Scientist: A tyrosine sits among the helices of our target, a DUF3310 domain-containing protein, and several side chains of a nanobody gather around it.

The target sequence is MERKYFEEEVLDYANNRKPKSWRVGQAVFNYIDNQYGVARDVQFKDNVDCFYDDKLIKDFLRLSYNRIRKKKGW

The starting nanobody is QVQLVESGGGLVQAGGSLRLSCAASGIISGIRIMGWYRQAPGKERELVAGIELDYGIIYYADSVKGRFTISRDNAKNTVYLQMNSLKPEDTAVYYCAARKAGYGNPYYWGQGTQVTVSS

Predicted structure:
């Protein structure tokens, strides 16, 4: 999967379908955690914390994509 | 500016249990990630378990899932690692680590506590 389509998938959820009580960065984290299983690796190993800082969503997506590529062979 | 003090290490037989503690003190207001790393002789330091302090997000290395439990005491700025079903392969110096939330912030490190698991 191309990075562009991965990011569109995640941001469609985070902007359009997330629970109302979640911030966008929280939704990004939780979606990637649930669907791809790399969010905690990015948080704890790459030291990027978008869960409570929406300004870090772009970096979180990039690092998540890199880990998913290695894991799935994209 | 942040001091981390580990305790609870020691010598234990395979199959046994130990509980590690890490107390954080100093200028800790921005600390949001805490965890445990370990380093065996001749090996690289590896992340064993981590916890995010506001939302309780937890990480475990595959080698310890189901055997180790990370937890915290909000009132004491303390995290714990309960280590059950210990194996000789778990023998290492265990380090507490803590960092601020954000992007790429470095970890503060404790002095380490030795865990030795005899067969």

Colleague: Every structure and outcome here is computed, not measured. Numbering is sequential along each chain, with no antibody scheme. That tyrosine is target Y52. The binder's CDR2 lies against it and target F44 and F51, while CDR3 follows the target's N47–D49 loop.

Scientist: Does K100Y, in CDR3, make the nanobody bind better?

Colleague: No, predicted binding is far worse. The lysine only grazes target D49, and tyrosine finds no stable contact. Binder R99 and G102 lose their bonds to D49, so the mutation probably disturbs its neighbors.

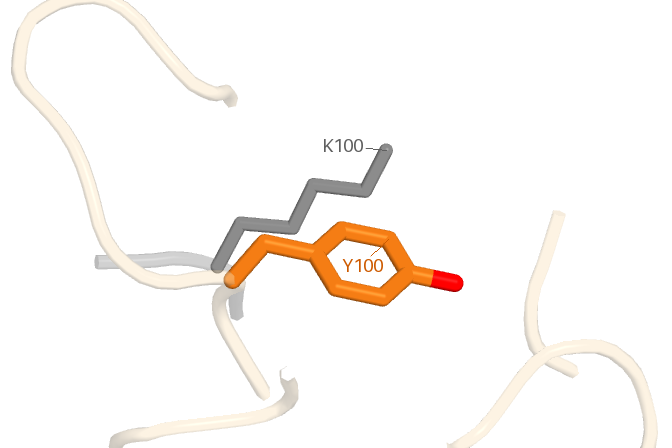
K100Y, with no target residue near enough to draw; close-ups show old side chains in gray, new ones in orange and target residues in blue. The close-ups each come from a single predicted structure, whose polar contacts are dashed; the text goes by what most predictions agree on, which may be fewer bonds.

Scientist: What happens with Y55D, I57P and G102K together?

Colleague: Predicted binding gets much weaker, with no reliable placement on the target. Originally, binder Y55 and I57 cover the target's aromatic rings, and G102 hydrogen-bonds to target D49. Any of the three mutations could be responsible.

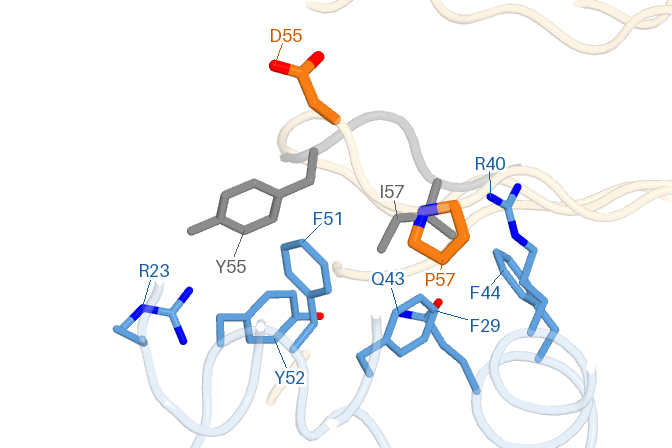
I57P and Y55D laid onto the earlier pose, with target residues including F29, F44, F51 and Y52.

Scientist: If Y55I were the only difference, would binding stay the same?

Colleague: No, it is predicted to drop sharply. This CDR2 tyrosine packs against target F51 and Y52 and hydrogen-bonds to target R23. Isoleucine keeps only F51, perhaps because it lacks the ring's broad face.

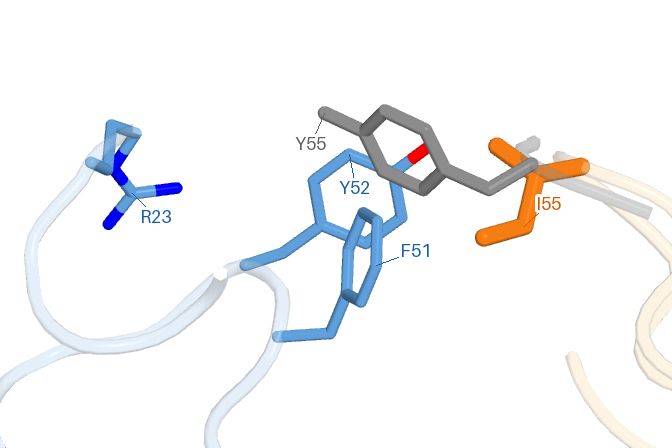
Y55I with target R23, F51 and Y52.

Scientist: Is I51P with Y55F and Y103F a gain, a loss or neutral?

Colleague: A large predicted loss, with no trustworthy pose. Binder Y55 and Y103 give up the hydroxyls that can bond to target R23 and R62. Binder I51 hardly meets the target, but proline could distort its strand. The effects can't be separated.

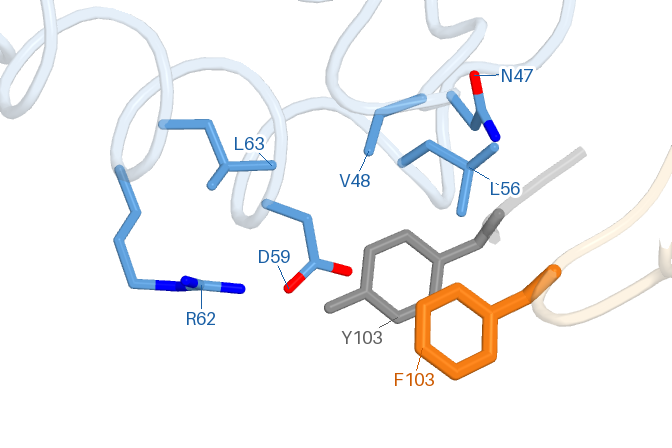
Y103F laid onto the earlier pose, with target residues including V48, L56, D59 and R62.

Scientist: Does A101P match, exceed or fall short of the starting design?

Colleague: It exceeds it in the predictions and becomes the best design so far. The CDR3 alanine touches target Y52, while proline touches both Y52 and D49. Binder R32, E52 and D54 also gain contacts with Y52, suggesting that a stiffer loop helps seat the whole cluster.

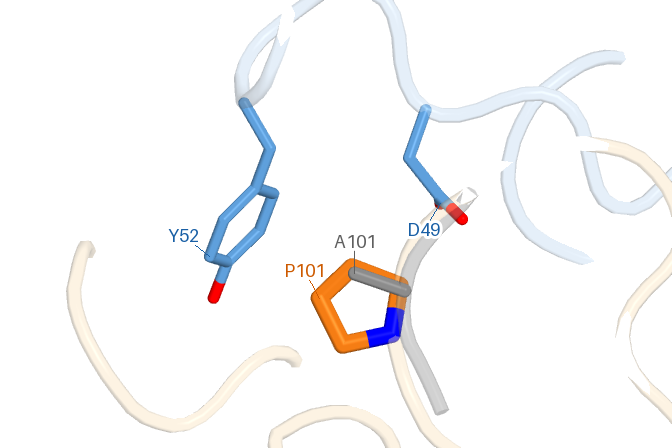
A101P with target D49 and Y52.

Scientist: Does adding E52D in CDR2 help?

Colleague: Yes, predicted binding goes up, so it carries forward. Aspartate keeps glutamate's packing and hydrogen bond with target Y52 and adds a bond to target Q43. The shorter chain seems to place the same charge better.

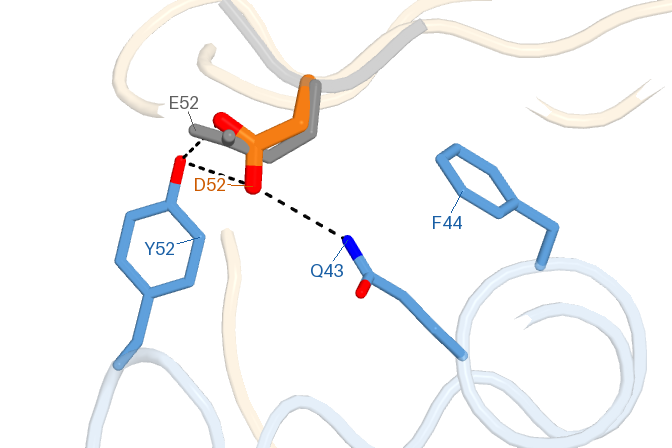
E52D with target Q43, F44 and Y52.

Scientist: What happens if we go with G50S?

Colleague: Modelled binding gets much weaker. The CDR2 glycine just brushes target F44, and serine packs against it. The contacts don't explain the loss, though there may be little room for a side chain.

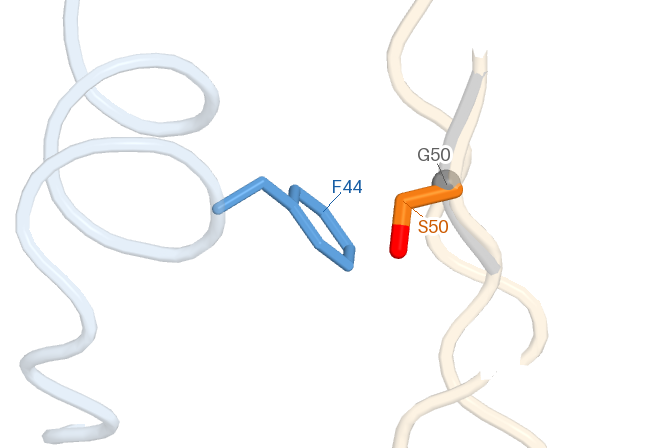
G50S with target F44.

Scientist: With only Y59F changed, would binding hold steady?

Colleague: Yes, it is expected to stay about the same. Both rings, in CDR2, lie against target R40, D41, F44 and K45. Only the hydrogen bond to K45 goes, so the hydroxyl looks dispensable. The best design so far keeps tyrosine.

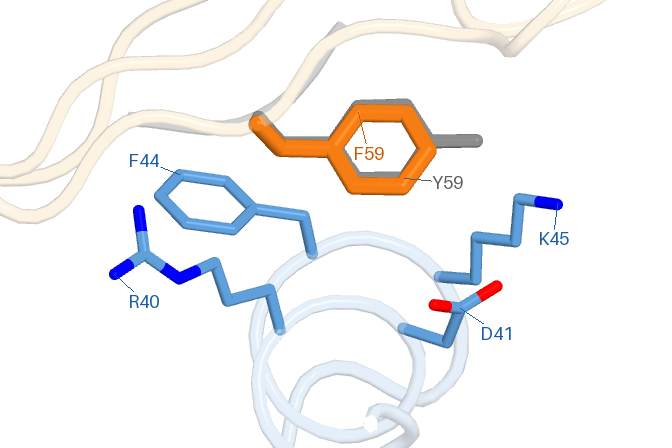
Y59F with target R40, D41, F44 and K45.

Scientist: How would you label R32E, P101G and Y107L together?

Colleague: As a large predicted loss, without a dependable pose. Beforehand, binder R32 and P101 rest on target Y52, and binder Y107 hydrogen-bonds to target N47. Charge reversal, a looser loop or the missing bond could each contribute.

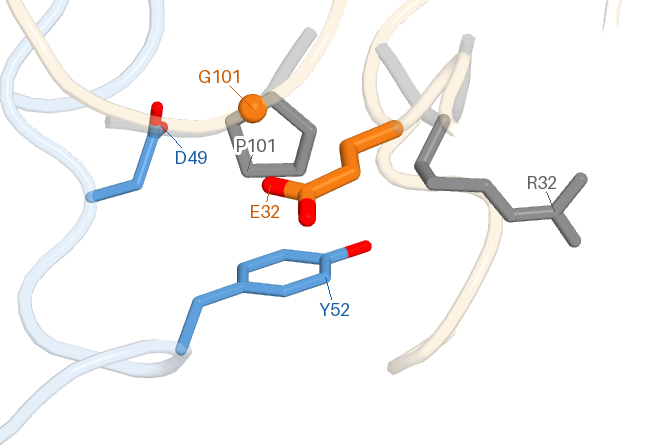
P101G and R32E laid onto the earlier pose, with target D49 and Y52.

Scientist: How does R32K with I57M and Y103K compare with the best design so far?

Colleague: It exceeds it in computed binding, and all three carry forward. In CDR1, K32 stays on target Y52. Binder M57 keeps target F29, F44 and F51, trading R40 for Q43. Binder K103 swaps target V48 for L56 and forms a salt bridge with target D59. That charge pairing is plausibly helpful, but this round can't assign credit.

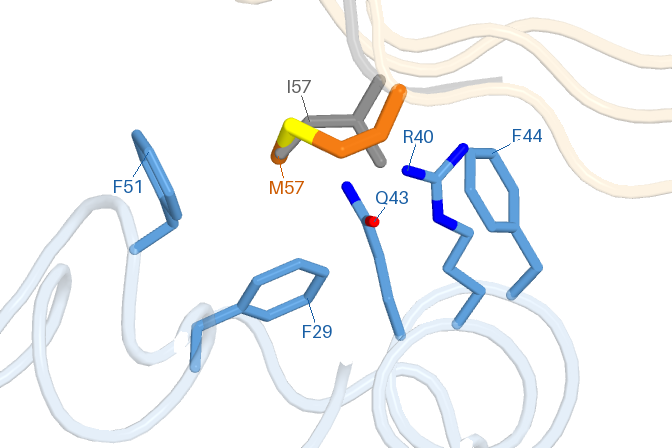
I57M with target F29, R40, Q43, F44 and F51.

Scientist: Does I58T improve binding?

Colleague: No, predicted binding stays about the same, and isoleucine remains. Either CDR2 residue hydrogen-bonds to target R40 through its backbone, which probably explains the tolerance.

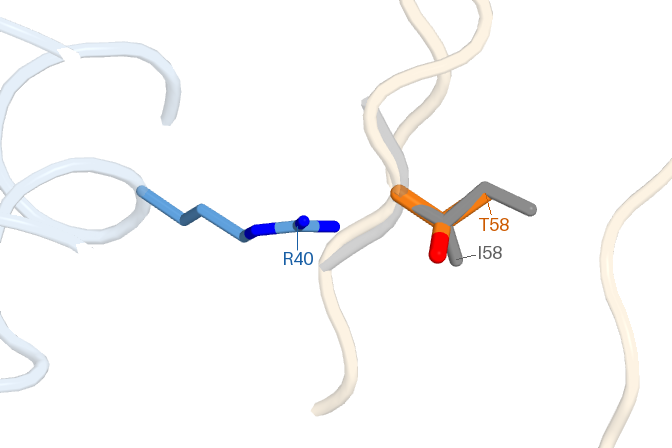
I58T with target R40.

Scientist: What do D52E, Y55F and P101G do together?

Colleague: Predicted binding gets much weaker. Binder E52 lacks aspartate's hydrogen bonds to target Q43 and Y52, F55 loses target F51, and G101 has no lasting contact. Binder R99's salt bridge to target D49 also goes. No single mutation can be blamed.

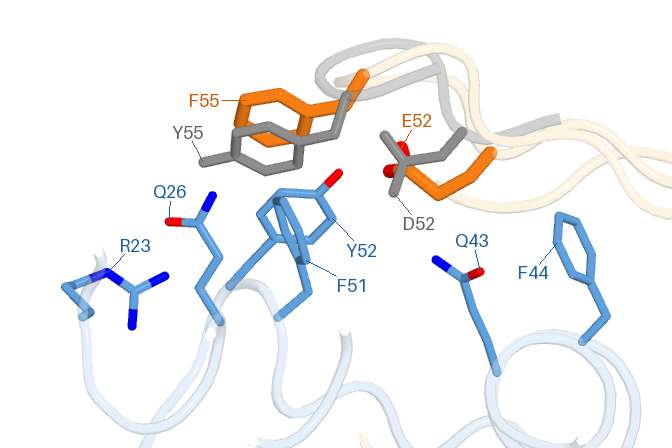
D52E and Y55F with target residues including Q43, F51 and Y52.

Scientist: Would G104P alone leave binding unchanged?

Colleague: No, it is predicted to decrease. This CDR3 glycine makes a backbone hydrogen bond with target N47. Proline, which has no amide hydrogen, merely packs against N47 and V48. Binder K103 also loses its packing on target L56 and D59.

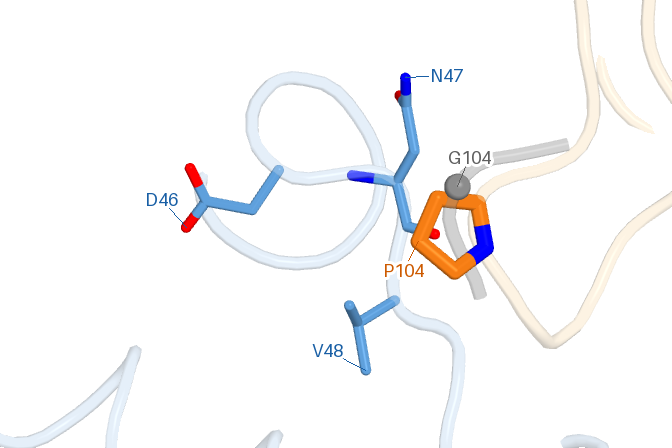
G104P with target D46, N47 and V48.

Scientist: Is P101R a gain, a loss or neutral?

Colleague: A large predicted loss. Where proline packs against target D49 and Y52, arginine makes a salt bridge and a hydrogen bond. But binder K32 and D54 lose contacts with Y52, and binder D52 ends up near the like-charged D49. The bulkier side chain apparently unsettles the cluster.

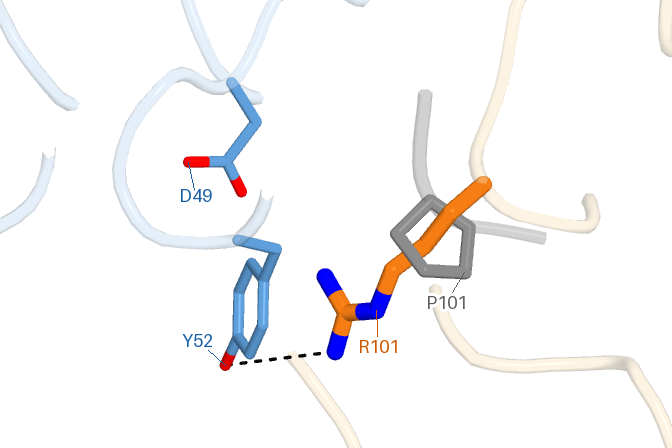
P101R with target D49 and Y52.

Scientist: Does D54M retain, exceed or fall short of the best design so far?

Colleague: It roughly retains the predicted binding, and aspartate stays. Methionine still packs against target Y52 from CDR2, so aspartate's hydrogen bond there seems optional.

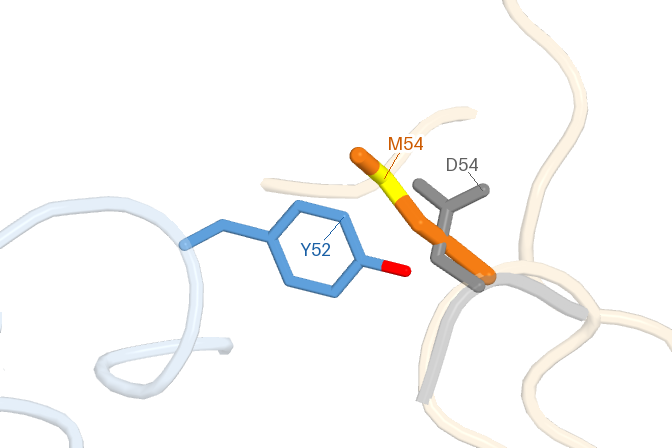
D54M with target Y52.

Scientist: Does M57P strengthen binding?

Colleague: No, it is predicted to bind worse. Proline keeps target F29 and F51 but loses Q43 and F44. It is probably too short to span the patch as methionine does.

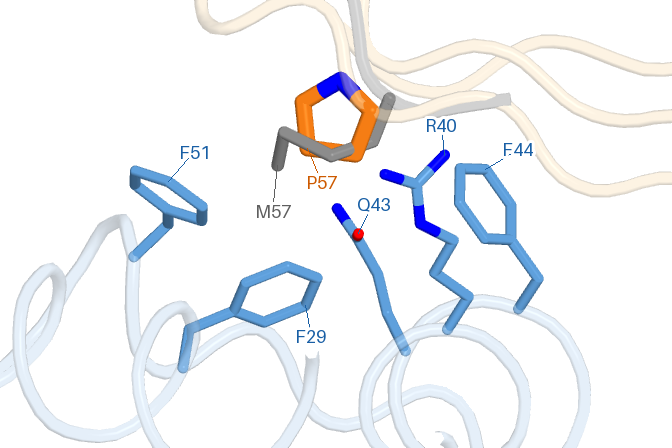
M57P with target F29, R40, Q43, F44 and F51.

Scientist: What happens with Y55L?

Colleague: Predicted binding gets much weaker. Leucine touches target F51 and Y52, as tyrosine does, but binder K32 and D54 come away from Y52. Together with the isoleucine result, this suggests the aromatic side chain supports the surrounding arrangement.

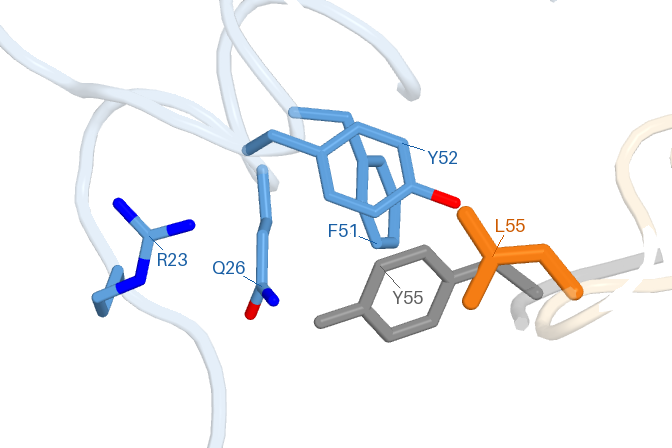
Y55L with target R23, Q26, F51 and Y52.

Scientist: Which design is best overall?

Colleague: The one with R32K, E52D, I57M, A101P and Y103K. It is predicted to bind far better than the start, with a confidently modelled interface.

Its sequence is QVQLVESGGGLVQAGGSLRLSCAASGIISGIKIMGWYRQAPGKERELVAGIDLDYGMIYYADSVKGRFTISRDNAKNTVYLQMNSLKPEDTAVYYCAARKPGKGNPYYWGQGTQVTVSS

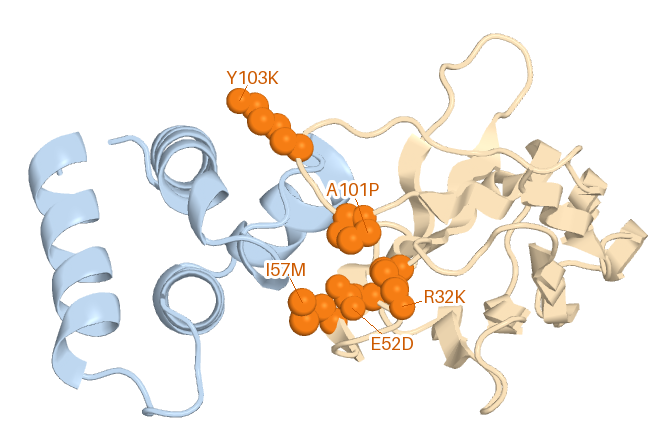
The final complex, with the target in pale blue, the binder in pale orange and side chains that differ from the start as orange spheres.

Scientist: So what does this target want from a binder?

Colleague: The predictions favor surrounding target Y52 with tyrosine at binder position 55, a short aspartate at 52 and a compact, rigid proline at 101. The target's phenylalanine patch suits a sizeable hydrophobic side chain at binder 57 and a ring at 59. Along the target loop, they favor binder R99 paired with D49, and G102 and G104 making backbone bonds. Binder K103 complements target D59, though its benefit is never isolated. Binder 54 and 58 look more tolerant.

In the binder, the predictions argue against aliphatic replacements at 55, proline at 57 or 104, serine at 50, tyrosine at 100 and arginine at 101, where even a new salt bridge fails to offset the losses nearby.